How could a small helical protein hold on to a surface where greasy side chains sat right beside charges and loop backbone? Covering the nonpolar groups would pay, but any polar group cut off from water would need a new partner. That was the problem posed by this site on a response regulator from Variovorax.

The target sequence, possibly a single domain of the protein, was: MKPTAPTVLVVGAERHTFELLHEWLTEAGWRVADESTRDTWAPFHLVLVDVAFPRRDGAATLQRVSAEHAGTPVIMLSAMFHASIEACGELARSLGVAGVLPKPVRREALTAVVRRLSRPPLP

The starting design was an 83-residue minibinder: MSIEKEALELFEEFEKLVPEDEFLYYIGKNVLKKIFERAVEKRKKNPGDEKISKKAEKIAKEIIELMRFLIKQYSEYIKELNQ

The predicted pose of the binder on its target:
């Protein structure tokens, strides 16, 4: 009996950003959903949300995603941030999210965050 | 001008520029400003620790650079809206 691949939902990403995330996450062993396919694989192990800046819409999107997926780690992607890994950790803690990834997203940064959050759940 | 004085001026400029009901205002005032303040405090509390001081200074400088970026981006956004 094979274990089920972990599932990730991507919210708010434009087409080219989504295609890169889909490619890299699939290579890392994840099944990837968007808004149109989210019911197929719920519940998710991870949510990636691309926050459009600088508008109020960004806050609404993050709040909605967090409420809809309570208990699931959320990673925020944004062009707003250009910061080191250390500053991103501080931002994540302050925002109450599992991680913050600046755009353009680097493959290594995405892979590192995803591997950290894909540890098996306790029994 | 010290990093702390530079940052104070940037936070004041940011808070005048961005309306209080914008998500970006929350980011600047309640997130970035507090990260900066914690970095400065950590350096002050550990004056002989070079590793802590270097890390804190790096974070503080990155916050300043991020604040400059956000001010620029929001200013250009507002300029476009007024056209």
């Amino acid at each position: 009996m094979k274990p089920t691949a972990p599932t990730v939902l991507v919210v708010g990403a434009e087409r080219h950003t989504f295609e890169l995330l889909h490619e890299w996450l699939t290579e890392a062993g994840w099944r990837v959903a968007d808004e149109s396919t989210r019911d197929t694989w719920a519940p998710f192990h991870l949510v990636l949300v691309d926050v459009a800046f600088p508008r109020r819409d960004g806050a609404a999107t993050l709040q909605r995603v967090s409420a809809e997926h309570a208990g699931t780690p959320v990673i925020m992607l944004s062009a707003m941030f250009h910061a080191s890994i250390e500053a991103c950790g501080e931002l994540a803690r302050s925002l109450g999210v599992a991680g913050v990834l600046p755009k353009p997203v680097r493959r290594e940064a995405l892979t590192a965050v995803v591997r950290r959050l894909s540890r098996p759940p306790l029994p | 001008m010290s990093i702390e004085k530079e940052a104070l001026e940037l936070f004041e400029e940011f808070e005048k520029l961005v309306p209080e009901d914008e998500f970006l205002y929350y980011i600047g005032k309640n997130v970035l400003k507090k990260i900066f303040e914690r970095a400065v405090e950590k350096r002050k509390k550990n004056p002989g620790d070079e590793k802590i001081s270097k890390k804190a200074e790096k974070i503080a400088k990155e916050i300043i650079e991020l604040m400059r970026f956000l001010i620029k981006q929001y200013s250009e956004y507002i300029k476009e809206l007024n056209q």

Every structure and outcome here was computed, so the verdicts reflect predicted interface quality, with no affinity ever measured. Each candidate carried one or more swaps in the binder, made on the best design so far, the incumbent, and was compared with it. The starting design had no reliable placement on the target.

The first candidate carried F69Y, in helix 3, and predicted binding was essentially unchanged. The swap added a hydroxyl to the aromatic ring, but neither version settled convincingly on the target, so there were no contacts to interpret. The starting design stayed.

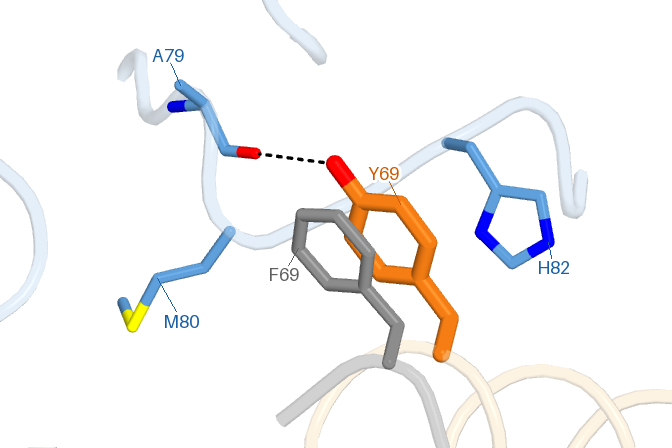
F69Y is shown near target A79, M80 and H82, with the old side chain in gray, the new one in orange and target residues in blue. Throughout, dashed lines are the polar contacts of just the one model drawn; the discussion ignores those that don't recur across predictions.

With V31M, in helix 2, predicted affinity stayed about level. The longer, flexible methionine lay against target L91, S94 and L95, a largely nonpolar helical patch. That plausible match brought no clear benefit, and the swap was not kept.

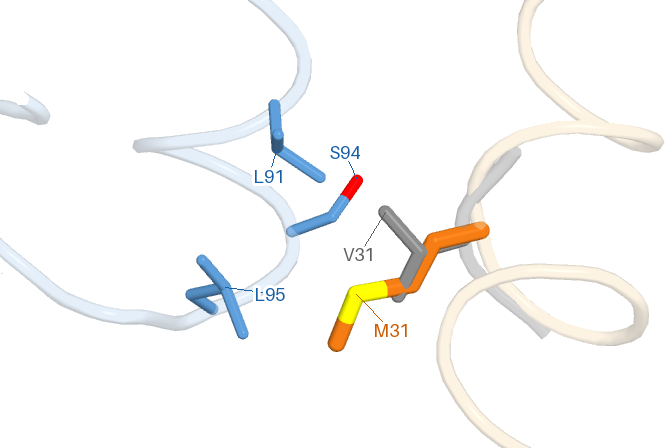
V31M is shown with target L91, S94 and L95.

Next came L66Q, in helix 3, and the modelled interface improved. Where the leucine design had lacked a dependable pose, the glutamine hydrogen-bonded to the backbone of target M80 and H82 and rested against F81. An amide can satisfy loop backbone groups as leucine cannot, and such directional bonds probably helped fix the binder's position. This candidate became the incumbent.

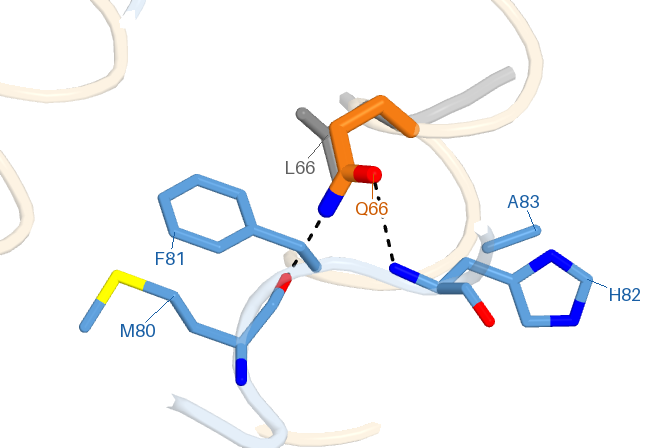
L66Q appears beside target M80, F81, H82 and A83.

F69M, one turn along that helix, was predicted to diminish binding. The incumbent's phenylalanine leaned on target M80 and H82, whereas with methionine the binder could no longer be placed with confidence. A flat, rigid ring seemed to suit this loop better than a flexible chain, and phenylalanine stayed.

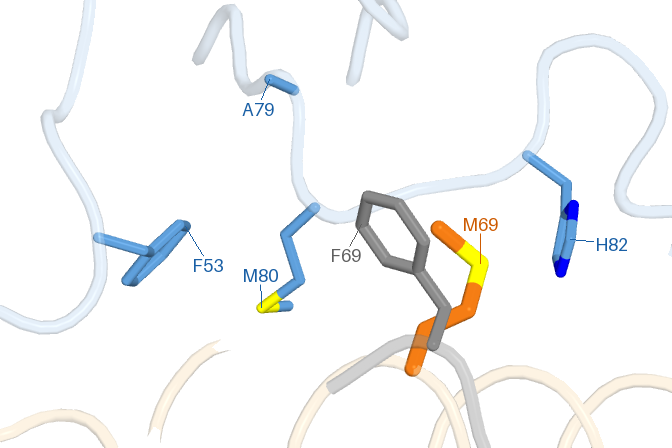
F69M is drawn with target F53, A79, M80 and H82.

When I35F was tried in helix 2, predicted affinity fell. Isoleucine had touched target E90 and L91, while phenylalanine touched A87 and E90. Elsewhere, binder I27 reached target F81 and binder R38 formed a salt bridge with target E90. Those gains apparently did not offset a bulky ring losing touch with the target's leucine, and the swap was dropped.

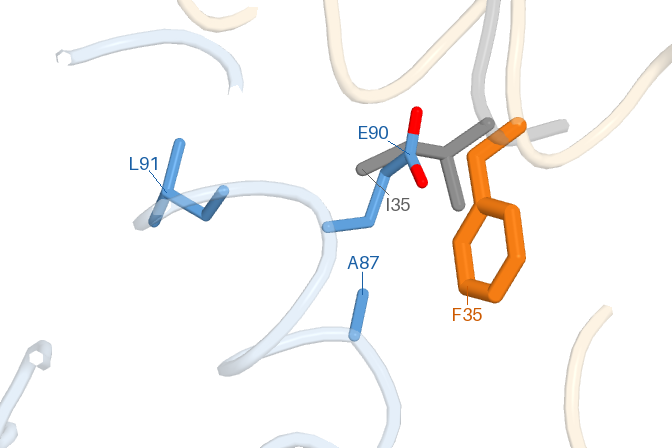
I35F is shown against target A87, E90 and L91.

The swap E62D, in helix 3, was expected to enhance affinity. Glutamate had only grazed target I85, E86 and A87. Aspartate, one carbon shorter, sat against target S84 and made a backbone hydrogen bond with it. Binder E65 also came to rest on target H82 and S84, and binder Y74 on target F53. The shorter acid may have let the whole helix seat more closely. It was carried forward alongside L66Q.

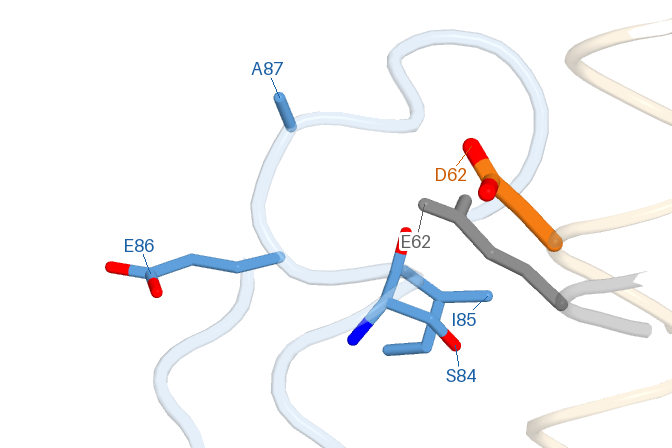
E62D appears with target S84, I85, E86 and A87.

The next candidate combined D21R/D62L/F69Y, and the modelled interface deteriorated sharply. In the incumbent, loop residue D21 formed a salt bridge with target R56, D62 engaged target S84, and F69 covered target M80, F81 and H82. Afterwards no trustworthy pose remained. Putting an arginine opposite an arginine was a plausible cause, though this candidate alone could not separate the swaps. The incumbent stood.

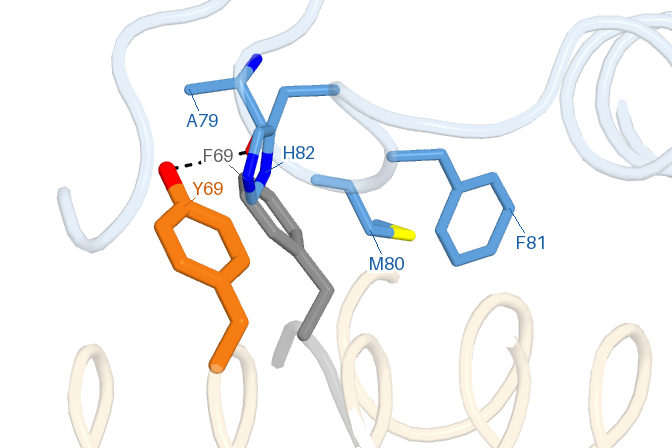
The F69Y swap of this candidate is shown with target A79, M80, F81 and H82.

With E37D, in helix 2, predicted binding was weaker. Neither acid made lasting contact with the target. Binder E22 picked up target R56 and binder L70 picked up target F53, while binder E65 and Y74 lost target H82 and F53, respectively. These mixed, indirect changes did not explain the result, and glutamate was retained.

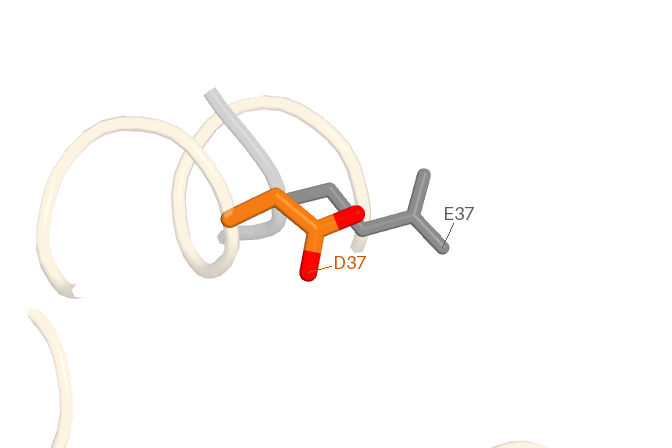
E37D is shown with no target residue near enough to draw.

D21A, in the binder loop before helix 2, was predicted to diminish binding greatly. Alanine gave up the salt bridge to target R56 and found nothing in its place. Binder E22 brushed up to that arginine, but binder D62 lost its hold on target S84, and binder E65 left target H82. This single swap suggested that the charge pair steadied the interface well beyond its own corner. Aspartate stayed.

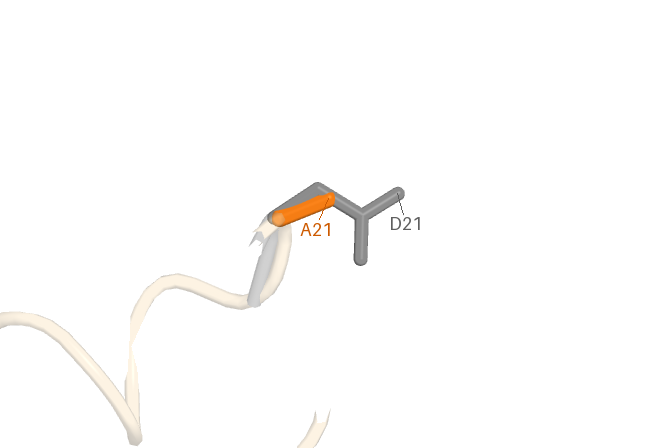
D21A is shown with the old binder overlaid on the new pose and no target residue within drawing range.

Then came L24V/D62L/F69Y, and predicted affinity rose. In helix 2, the smaller valine kept target F53 but let go of M80. Leucine at binder position 62 traded the backbone hydrogen bond for packing across target S84, A87 and C88. The tyrosine preserved the ring's contacts with target M80, F81 and H82 and added a hydrogen bond to the backbone of A79. Binder E65 now hydrogen-bonded to target S84 instead of simply resting on it, and binder L70 met target F53.

The extra nonpolar contact and the new backbone bond could each have helped, but no swap was isolated. Since D62L and F69Y had also accompanied D21R, the charge reversal now looked the likeliest source of that earlier loss. All three swaps entered the incumbent.

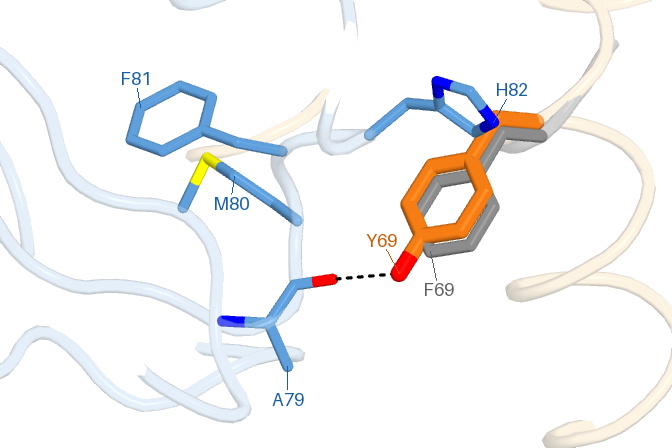
F69Y, one of this candidate's swaps, is drawn with target A79, M80, F81 and H82.

For L32E/I35E/L62Q, spanning helices 2 and 3, predicted binding was far weaker. Binder L32 had only skimmed target L91, but I35 had lain on target E90, L91 and S94, and L62 on target S84, A87 and C88. None of the polar replacements held a contact. The binder shifted, losing its salt bridge to target R56 and its E65 contacts. These patches probably preferred hydrocarbon, and an acid near target E90 may have added repulsion. The candidate was set aside.

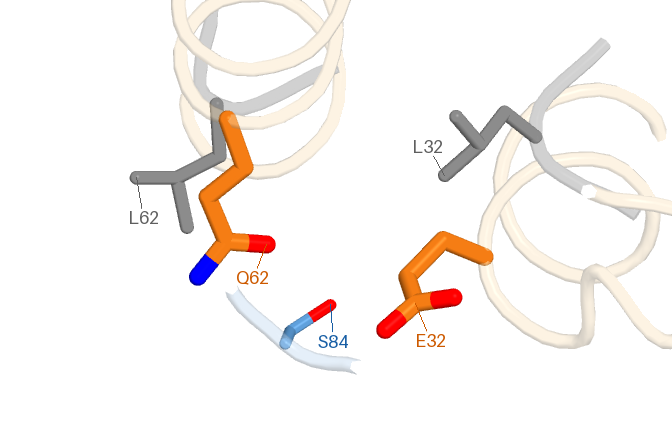
L62Q and L32E appear with target S84, the old binder laid over the new pose.

L32I, in helix 2, left the modelled interface about as good as before. Like leucine, isoleucine scarcely reached target L91, although binder V31 gained a contact with target S94. This peripheral position seemed indifferent to the choice of isomer, and leucine remained.

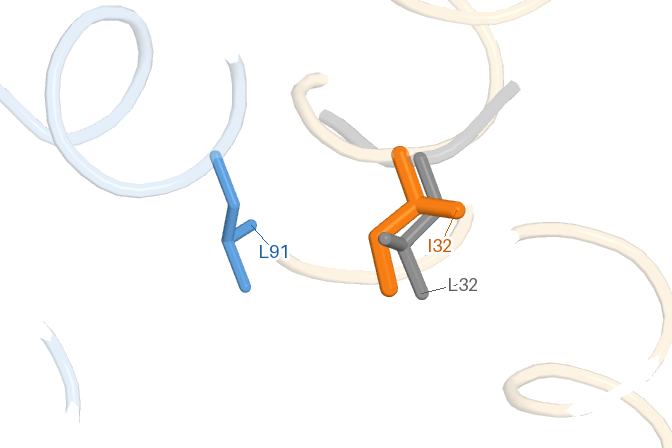
L32I is shown beside target L91.

The combination V24L/L62D/E65K was expected to reduce affinity. Leucine at binder position 24 still met target F53. Aspartate at 62 recovered its backbone hydrogen bond with target S84 but gave up A87 and C88. Lysine at 65 merely lay against target S84, without the glutamate's hydrogen bond or its contact with H82, and binder Y74 lost target F53. The damage appeared to lie along helix 3, though it could not be pinned on one swap. The incumbent was unchanged.

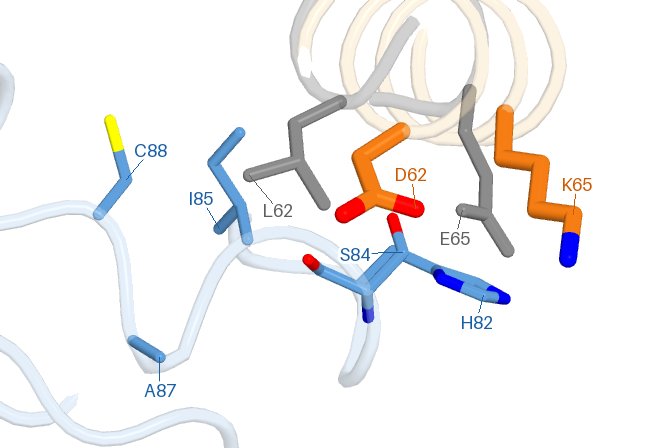
L62D and E65K are drawn with target H82, S84, I85, A87 and C88.

With E22K/F23D/Y69H, predicted affinity fell steeply. Binder loop position 22 stayed at the fringe near target R56. Binder F23, in helix 2, had nestled among target V51, G58, A59 and M80; aspartate hydrogen-bonded to the backbone of G58 and A59 but abandoned V51 and M80. Histidine at binder position 69 kept the bond to target A79 and the contact with H82, yet lost M80 and F81. Binder L70 and Y74 also left target F53. New hydrogen bonds seemingly could not repay so much lost nonpolar packing, and none of the swaps was kept.

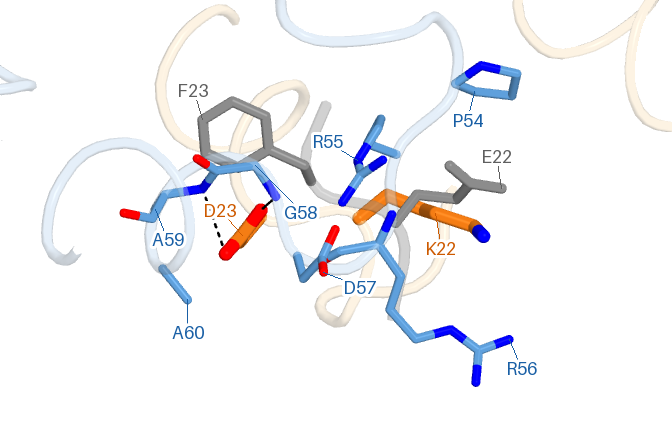
F23D and E22K are shown along the target stretch from P54 to A60.

Q73M, in helix 3, made no appreciable difference to predicted binding. Glutamine and methionine alike rested on target F53, which suggested that the side chain's reach mattered more than the polarity of its tip. The incumbent kept glutamine.

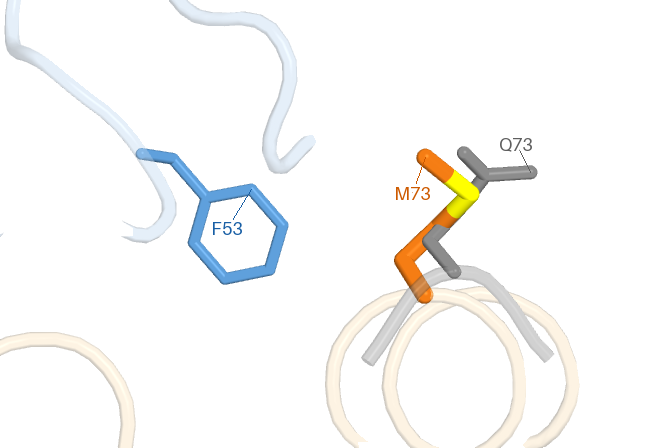
Q73M appears next to target F53.

After Q66A, in the same helix, the modelled interface deteriorated severely. Glutamine had bonded to the backbone of target M80 and H82 while lying against F81 and I85. Alanine made only glancing contact with target H82, S84 and I85. Binder L62 also slipped off target A87 and C88, and binder E65 lost its bond to target S84. The amide thus appeared to anchor its neighbours too, and it stayed.

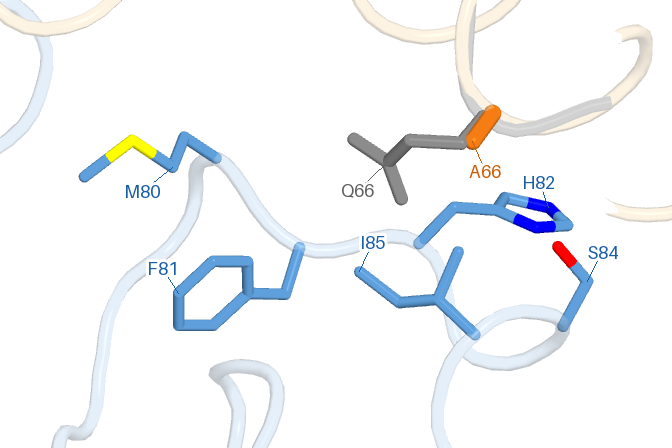
Q66A is shown with target M80, F81, H82, S84 and I85.

F23Q, in helix 2, was expected to reduce affinity drastically. Glutamine held none of the ring's contacts with target V51, G58, A59 and M80, and the binder moved. Its Y25 found target P54 and R55, and its Y26 found target F53, but its D21 salt bridge and its V24 contact disappeared. A polar amide was presumably a poor filling for this nonpolar spot. The swap was discarded.

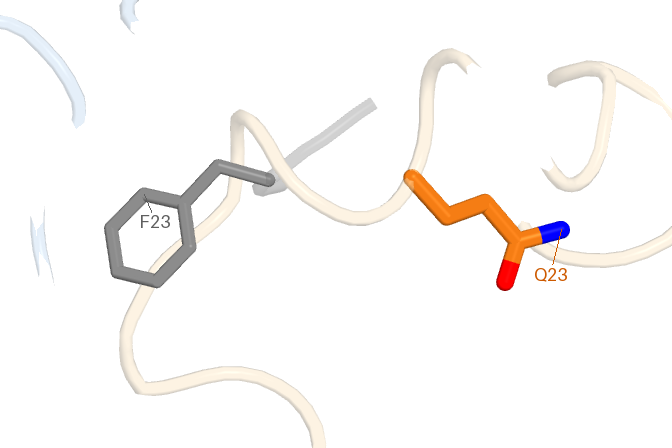
F23Q is shown with the old binder superposed on the new pose and no target residue close enough to include.

In helix 3, E65L/Q66N/Y69H was predicted to diminish binding. Leucine hardly reached target H82 and S84 and could not make the glutamate's hydrogen bond. Asparagine and histidine, however, preserved their predecessors' backbone bonds and packing partners. Farther away, binder D21 lost target R56 and binder Y74 lost target F53. The missing acid could have been responsible, or the shorter side chains could have tugged the binder out of position. The incumbent held.

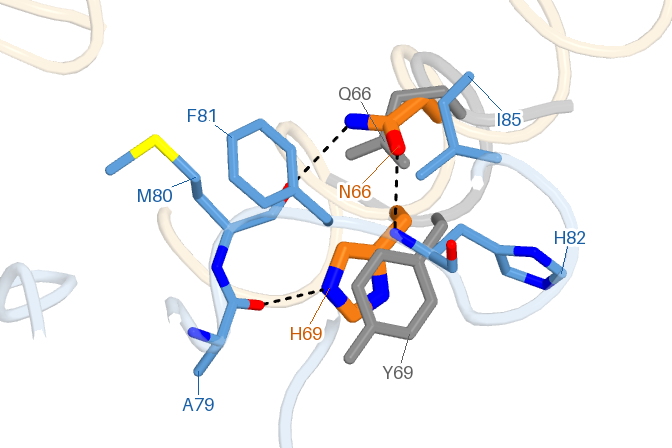
Q66N and Y69H are drawn with target A79, M80, F81, H82 and I85.

With F23H, in helix 2, predicted binding was much weaker. Histidine made no stable contact where phenylalanine had met target V51, G58, A59 and M80. The binder repositioned, bringing its Y25, V31 and L32 against target R55, L91 and I85, respectively, while its D21, V24 and L62 lost target R56, F53 and C88. Aromaticity alone was evidently not enough, probably because this ring was smaller and more polar. Phenylalanine was retained.

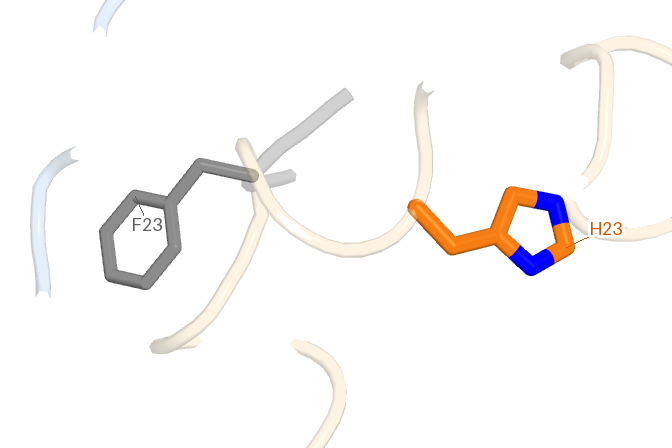
F23H is shown with the old binder laid onto the new pose and no target residue near enough to draw.

The best design overall was therefore the one produced by L24V/D62L/F69Y, differing from the start by L24V/E62L/L66Q/F69Y. Its predicted binding was far stronger than the starting design's, and its interface was modelled with confidence.

Its sequence was: MSIEKEALELFEEFEKLVPEDEFVYYIGKNVLKKIFERAVEKRKKNPGDEKISKKAEKIAKLIIEQMRYLIKQYSEYIKELNQ

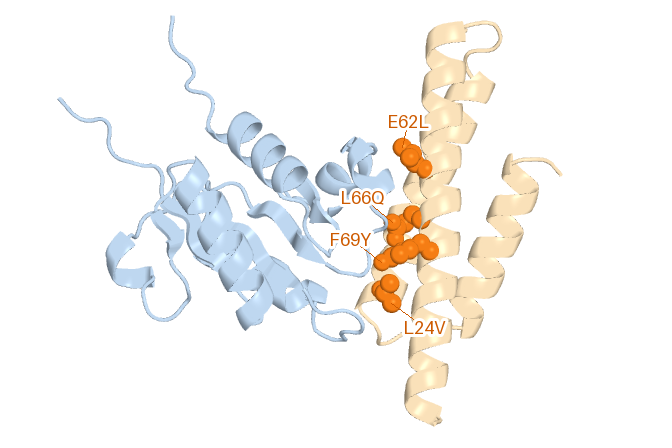
The whole final complex is shown with the target in pale blue, the binder in pale orange and the side chains that differ from the start as orange spheres.

So what did this target want from a binder? The predictions favored hydrogen bonds to its loop backbone, surrounded by nonpolar packing. On helix 3, that meant glutamine at 66 for the backbone of target M80 and H82, and an aromatic ring at 69, where tyrosine also reached A79. Leucine at binder position 62 and glutamate at 65 served the region around target S84, although their support, like that for binder V24, came only from combined swaps.

The predictions also favored a large nonpolar ring at binder position 23 and an acid at 21, opposite target R56. Binder V24, L70, Q73, Y74 and Y77 covered the patch at target F53 and P54. Along helix 2, aliphatic I27 met target M80, while V31 and I35 lay on the target helix bearing L91 and L95, with binder R38 hydrogen-bonded to target S94. Binder positions 32 and 73 tolerated the similarly sized replacements tried.

What the predictions disfavored in the binder was a polar residue at 23, loss of the acid at 21, alanine at 66, methionine at 69, phenylalanine at 35, making 32, 35 and 62 polar together and, for unclear reasons, aspartate at 37. New contacts seldom made up for disturbing these anchors.